Biochemist: The target is Archease from Nitrospirota: MEEFQVSEEIATGEMSLAARGDSLEGLFRATAKGLFETMVDTEEVRPEIGKELLLSADSIDRLLFHWLSELIQLRDRENLYFSFFEVKIERGPRHRIQGVAMGELIDPTRHPVRNEVAAIRSNPFQIVRRGEAWQVNILFDR

The starting minibinder is: MRRLENDPEYLELFRRLSAAMEEYMARSDVASPEDLPALKEEYRAEKREIQRQLREVIERFFRERR

Structural biologist: Every structure and outcome here is predicted, and none rests on a binding measurement.

Biochemist: What comes of changing the binder's M to Q at position 21 and K to Q at position 47?

Structural biologist: The variant is expected to be a weaker binder. Q21, in the first helix, still lies against the target's R46, but uncharged Q47, in the second, loses the salt bridge to the target's E43. That may matter, though the edits can't be separated. The starting design remains the baseline.

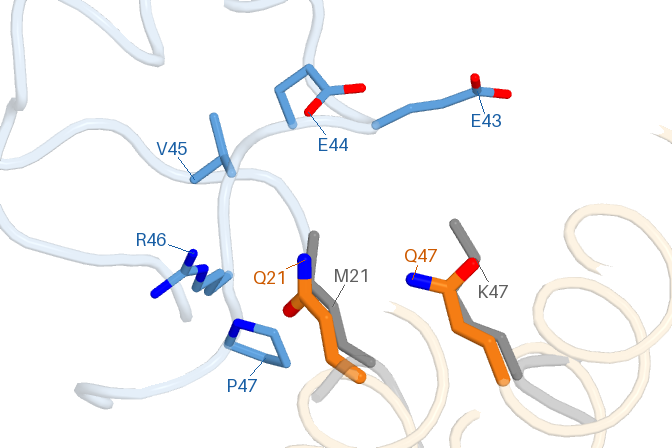
M to Q at position 21 and K to Q at position 47 near target E43 to P47, with old side chains gray, new ones orange and target residues blue. Throughout, dashed lines are the polar contacts of just the one model drawn; the description keeps to bonds found in a majority of the models.

Biochemist: And L to G at position 17 with M to R at position 25?

Structural biologist: Binding is much less likely, by the model, and no reliable pose emerges. In the baseline, L17 rests on the target's P47, while M25 has no steady partner. Glycine removes that side chain and tends to loosen helices, a possible cause.

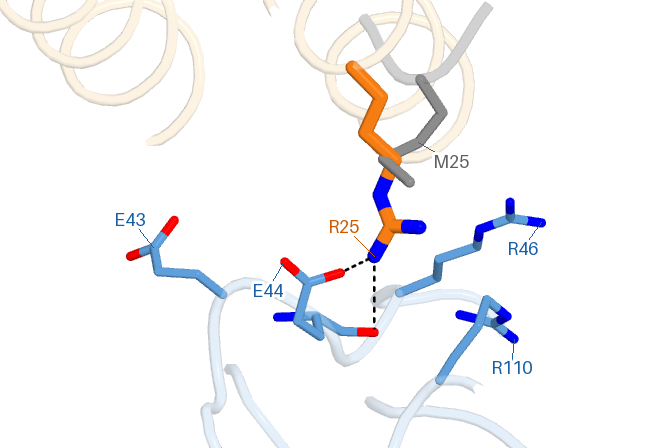
M to R at position 25, with target E43, E44, R46 and R110.

Biochemist: Next, F to L at position 14 and K to H at position 47?

Structural biologist: This pair is less likely to bind, by the model, and its placement is uncertain. The original F14 covers the target's P47, E48, I49 and M102, and K47 pairs with the target's E43. Histidine is shorter and mostly uncharged, but either edit could be responsible.

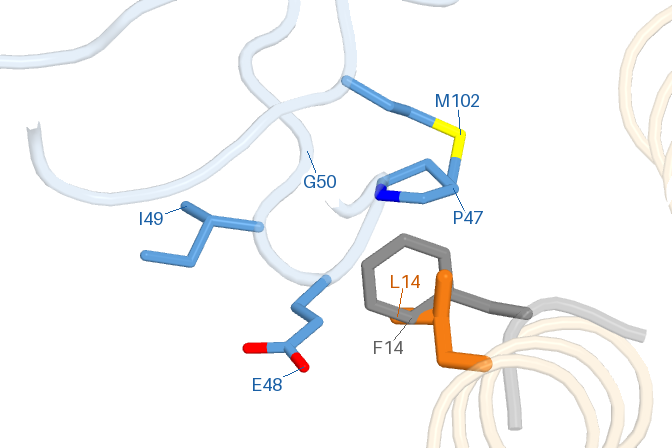
F to L at position 14, with target P47 to G50 and M102.

Biochemist: How about M to I at position 25 and F to Y at position 61?

Structural biologist: Weaker binding is expected. I25 only grazes the target's R46. Y61 hydrogen-bonds to the target's E52, which phenylalanine merely brushes. However, the binder's L4 loses its hydrogen bond to E52, and its F62 and R65 lose theirs to the target's Q98, perhaps outweighing the gain.

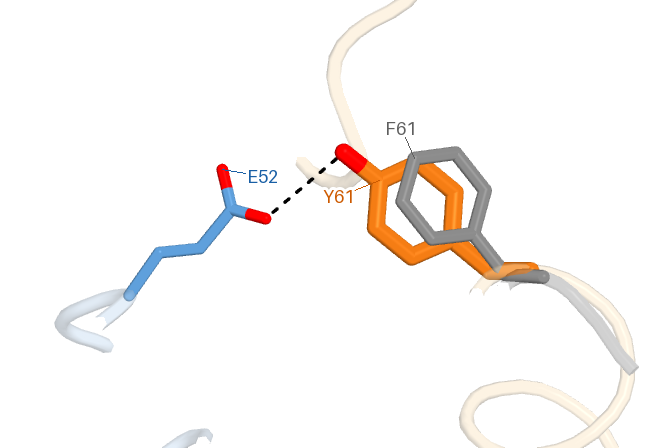
F to Y at position 61, with target E52.

Biochemist: What about Y to M at position 10 and M to W at position 21?

Structural biologist: The model makes this one less likely to bind. M10 keeps the contact with the target's M102, while W21 trades the target's R46 for E44. The binder's F14 also leaves the target's P47 and I49, so the bulky ring may be shifting the first helix.

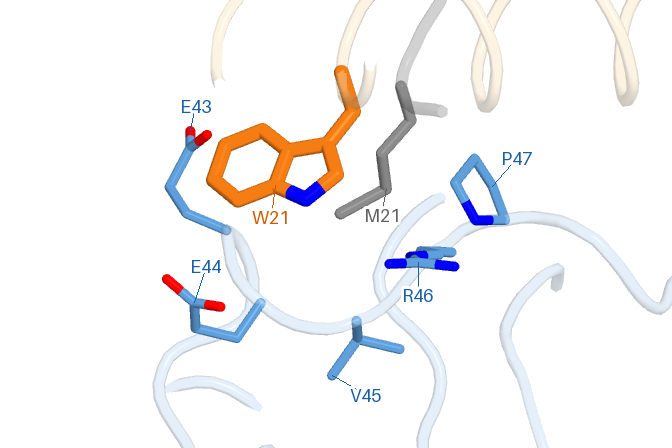
M to W at position 21, with target E43 to P47.

Biochemist: And S to V at position 18 alone?

Structural biologist: It is far less likely to bind, by the model, with no dependable pose. S18 only skims the target's P47, so its contacts explain little. Branched valine may fit poorly there or suit the helix less well.

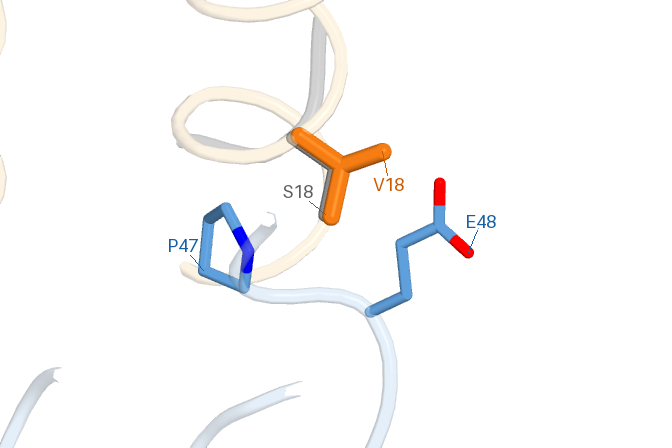
S to V at position 18, laid onto the earlier design's pose, with target P47 and E48.

Biochemist: What do S to R at position 28 and F to W at position 62 do?

Structural biologist: Together they give what is expected to be a much stronger binder, and the new baseline. Serine has no steady contact, whereas R28 forms a salt bridge with the target's E44. W62 keeps phenylalanine's contacts with the target's strand residues V87, K88, Q98 and G99, extends to E86 and V100, and hydrogen-bonds to E52. Both edits plausibly help, although the binder's L4 loosens its hold.

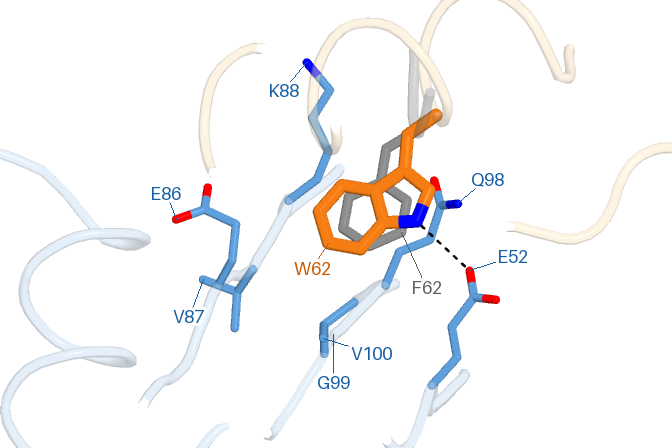
F to W at position 62, with target E52, E86 to K88 and Q98 to V100.

Biochemist: Then E to D at position 22?

Structural biologist: It is about as likely to bind, by the model. D22 gains a salt bridge to the target's R46, where glutamate has no steady contact. An exposed charge pair may add little, and the baseline keeps E22.

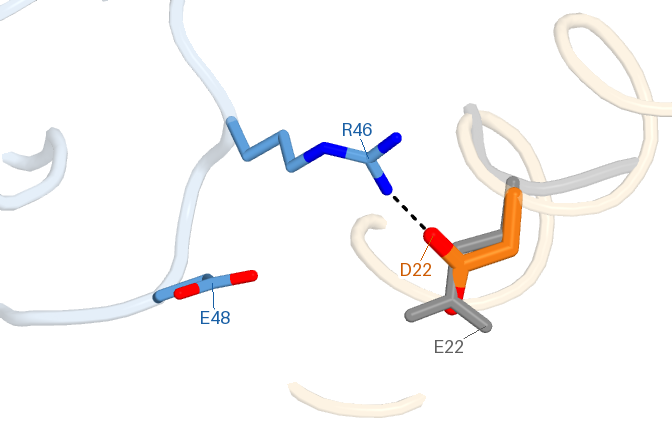
E to D at position 22, with target R46 and E48.

Biochemist: And L to Y at position 4 with L to F at position 17?

Structural biologist: A much weaker binder is expected. Y4, in the opening loop, settles against the target's V100, and F17 still meets the target's P47. But the binder's W62 loses its hydrogen bond to the target's E52, and its R55 leaves the target's F84. The larger rings may disturb the overall fit.

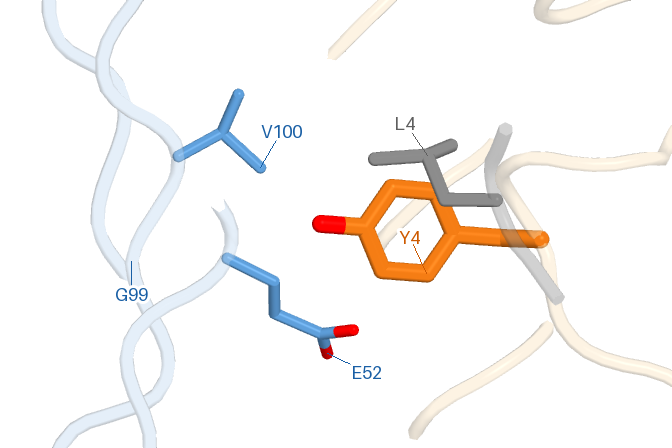
L to Y at position 4, with target E52, G99 and V100.

Biochemist: What follows from M to L at position 21 and R to Q at position 66?

Structural biologist: That design is less likely to bind, by the model. M21 spans the target's E44, V45 and R46, while leucine reaches only R46. Neither residue at position 66 makes a steady contact, so methionine's lost reach is the likelier cause.

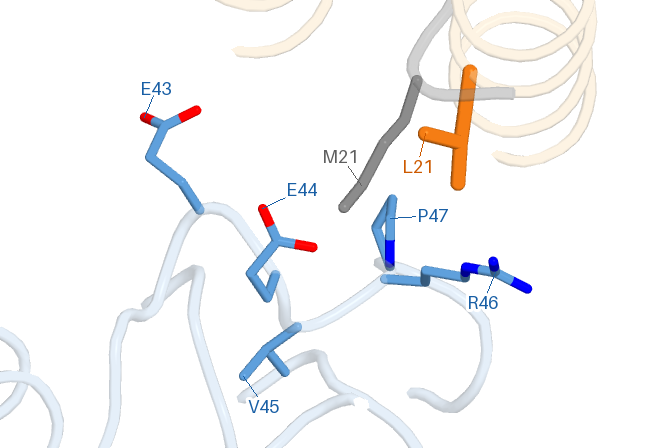
M to L at position 21, with target E43 to P47.

Biochemist: How about R to L at position 28 and R to S at position 65?

Structural biologist: Binding is expected to be far weaker. R28's salt bridge to the target's E44 goes, as does R65's to the target's E52, and neither replacement finds a partner. W62's hydrogen bond to E52 also disappears. This step can't tell which arginine matters more.

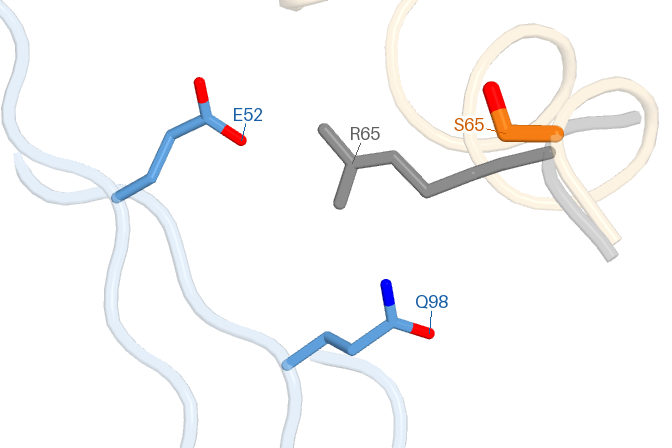
R to S at position 65, with target E52 and Q98.

Biochemist: And E to L at position 59?

Structural biologist: This is expected to be a stronger binder and becomes the baseline. E59 has no steady contact, whereas leucine lies against the target's E86. Replacing an acid beside another acid probably eases repulsion while adding nonpolar contact. The binder's L4 and I58 also pick up the target's V100 and F84, respectively.

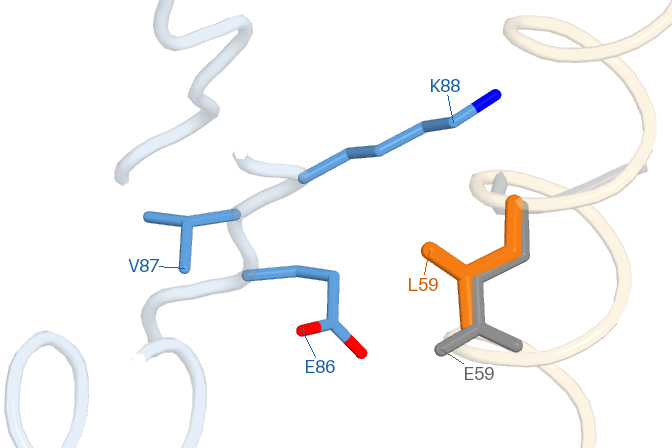
E to L at position 59, with target E86, V87 and K88.

Biochemist: Next, F to S at position 14 and M to R at position 25?

Structural biologist: The result is more likely to bind, by the model, and both edits carry forward. S14 exchanges phenylalanine's broad contact for a hydrogen bond to the backbone of the target's P47. R25 turns methionine's touch on the target's E44 into a salt bridge, despite approaching the target's positive R110. Neither edit can claim the credit alone, but R25's presence here points to glycine as the earlier problem in that pairing.

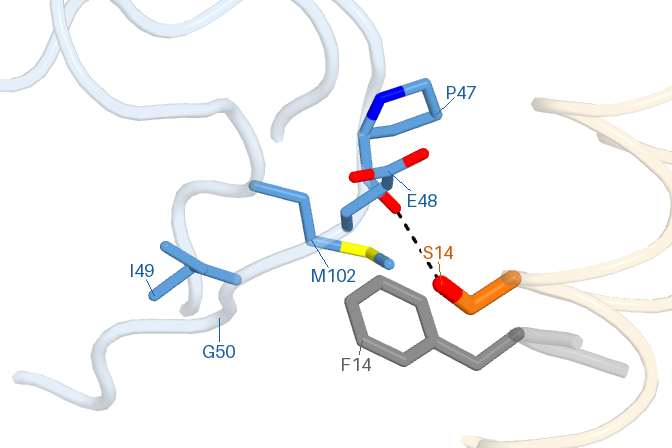
F to S at position 14, with target P47 to G50 and M102.

Biochemist: What about R to S at position 65 by itself?

Structural biologist: Expected binding is essentially unchanged, so the baseline stays. The salt bridge to the target's E52 is lost at no evident cost. That suggests R28 matters more in the earlier double edit, although the baseline differs.

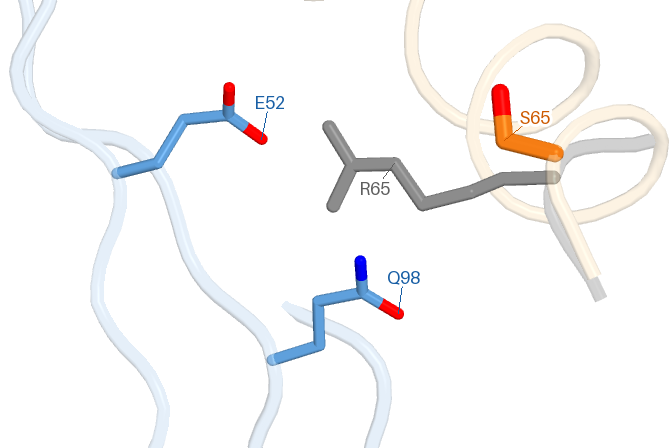
R to S at position 65, with target E52 and Q98.

Biochemist: And L to I at position 17?

Structural biologist: By the model, it is no more or less likely to bind. Both side chains rest on the target's P47, so a similar size and oiliness seem sufficient. The baseline keeps leucine.

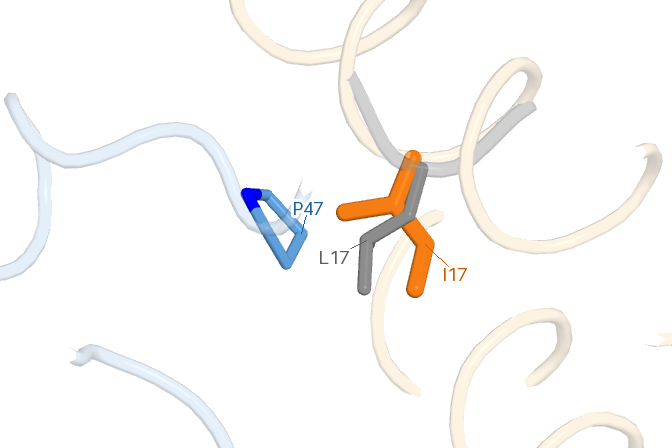
L to I at position 17, with target P47.

Biochemist: What happens with S to T at position 14 and R to M at position 55?

Structural biologist: The pair is expected to bind much more weakly. T14 touches the target's M102 but loses the hydrogen bond to P47. R55 lies against the target's F84, hydrogen-bonds to the F85 backbone and forms a salt bridge with E86; methionine keeps only a touch on E86. Either loss of polar bonding could explain it.

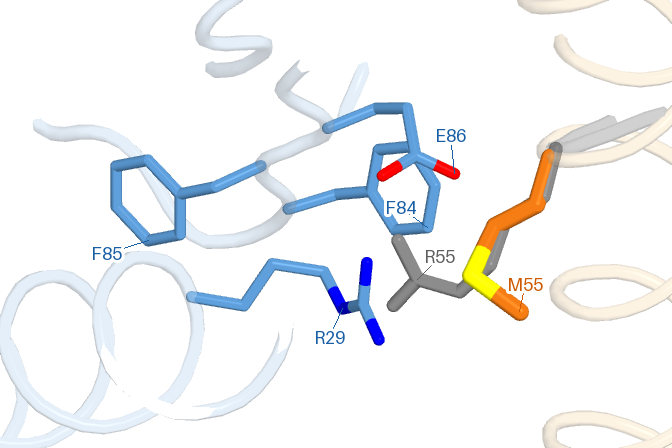
R to M at position 55, with target R29 and F84 to E86.

Biochemist: And L to N at position 4?

Structural biologist: The model rates it much less likely to bind. L4 nestles against the target's E52 and V100, with a backbone hydrogen bond to E52. Asparagine only brushes E52, suggesting that this loop needs a nonpolar anchor.

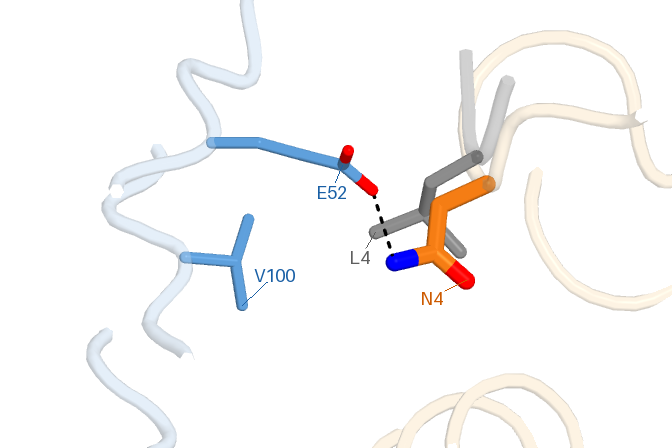
L to N at position 4, with target E52 and V100.

Biochemist: How about L to R at position 54 and R to F at position 55?

Structural biologist: Binding becomes far less likely, by the model, and the pose is unresolved. L54 sits against the target's F84 and M102, a nonpolar patch probably unsuited to a charge. Phenylalanine, meanwhile, can't supply R55's polar bonds.

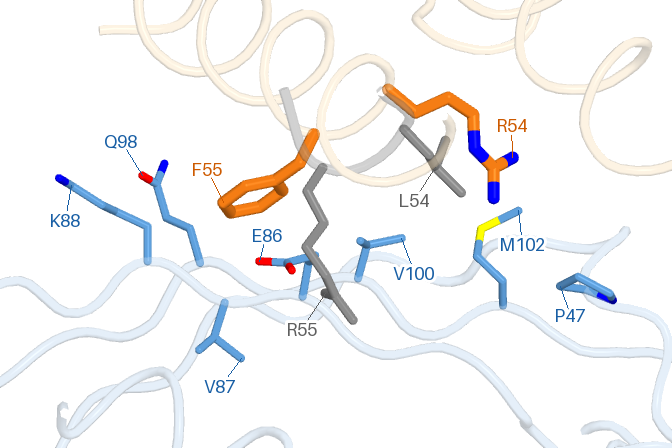
L to R at position 54 and R to F at position 55, with target P47, E86 to K88, Q98, V100 and M102.

Biochemist: Which design is best overall?

Structural biologist: The baseline carrying S14, R25, R28, L59 and W62. It has a confidently predicted interface and is expected to be a much stronger binder than the starting design: MRRLENDPEYLELSRRLSAAMEEYRARRDVASPEDLPALKEEYRAEKREIQRQLREVILRFWRERR

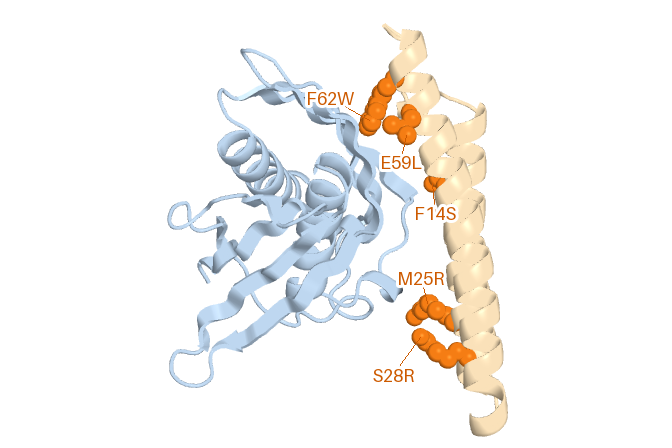
The final complex, with the target pale blue, the binder pale orange and side chains that differ from the start as orange spheres.

Biochemist: So what does this target want from a binder?

Structural biologist: Against the target's strands, the predictions favor nonpolar side chains: binder L4 and I58 at V100, L54 at F84 and M102, L59 at E86, and a large W62 that also hydrogen-bonds to E52. Among them, R55 supplies polar bonds to the target's F85 and E86.

Around the target's E43 and E44, they favor positive charge from binder R25, R28 and K47. Near the target's P47, they favor small serines at binder positions 14 and 18, leucine or isoleucine at 17, and flexible methionine at 21. Several of these preferences rest on paired edits, so they are tentative. Salt bridges from positions 22 and 65 appear optional.

The clearest things to avoid, by the model, are asparagine at binder position 4, valine at 18 and an acid at 59. Paired edits also caution against glycine or a ring at 17, a charge at 54, and giving up the arginines at 28 and 55.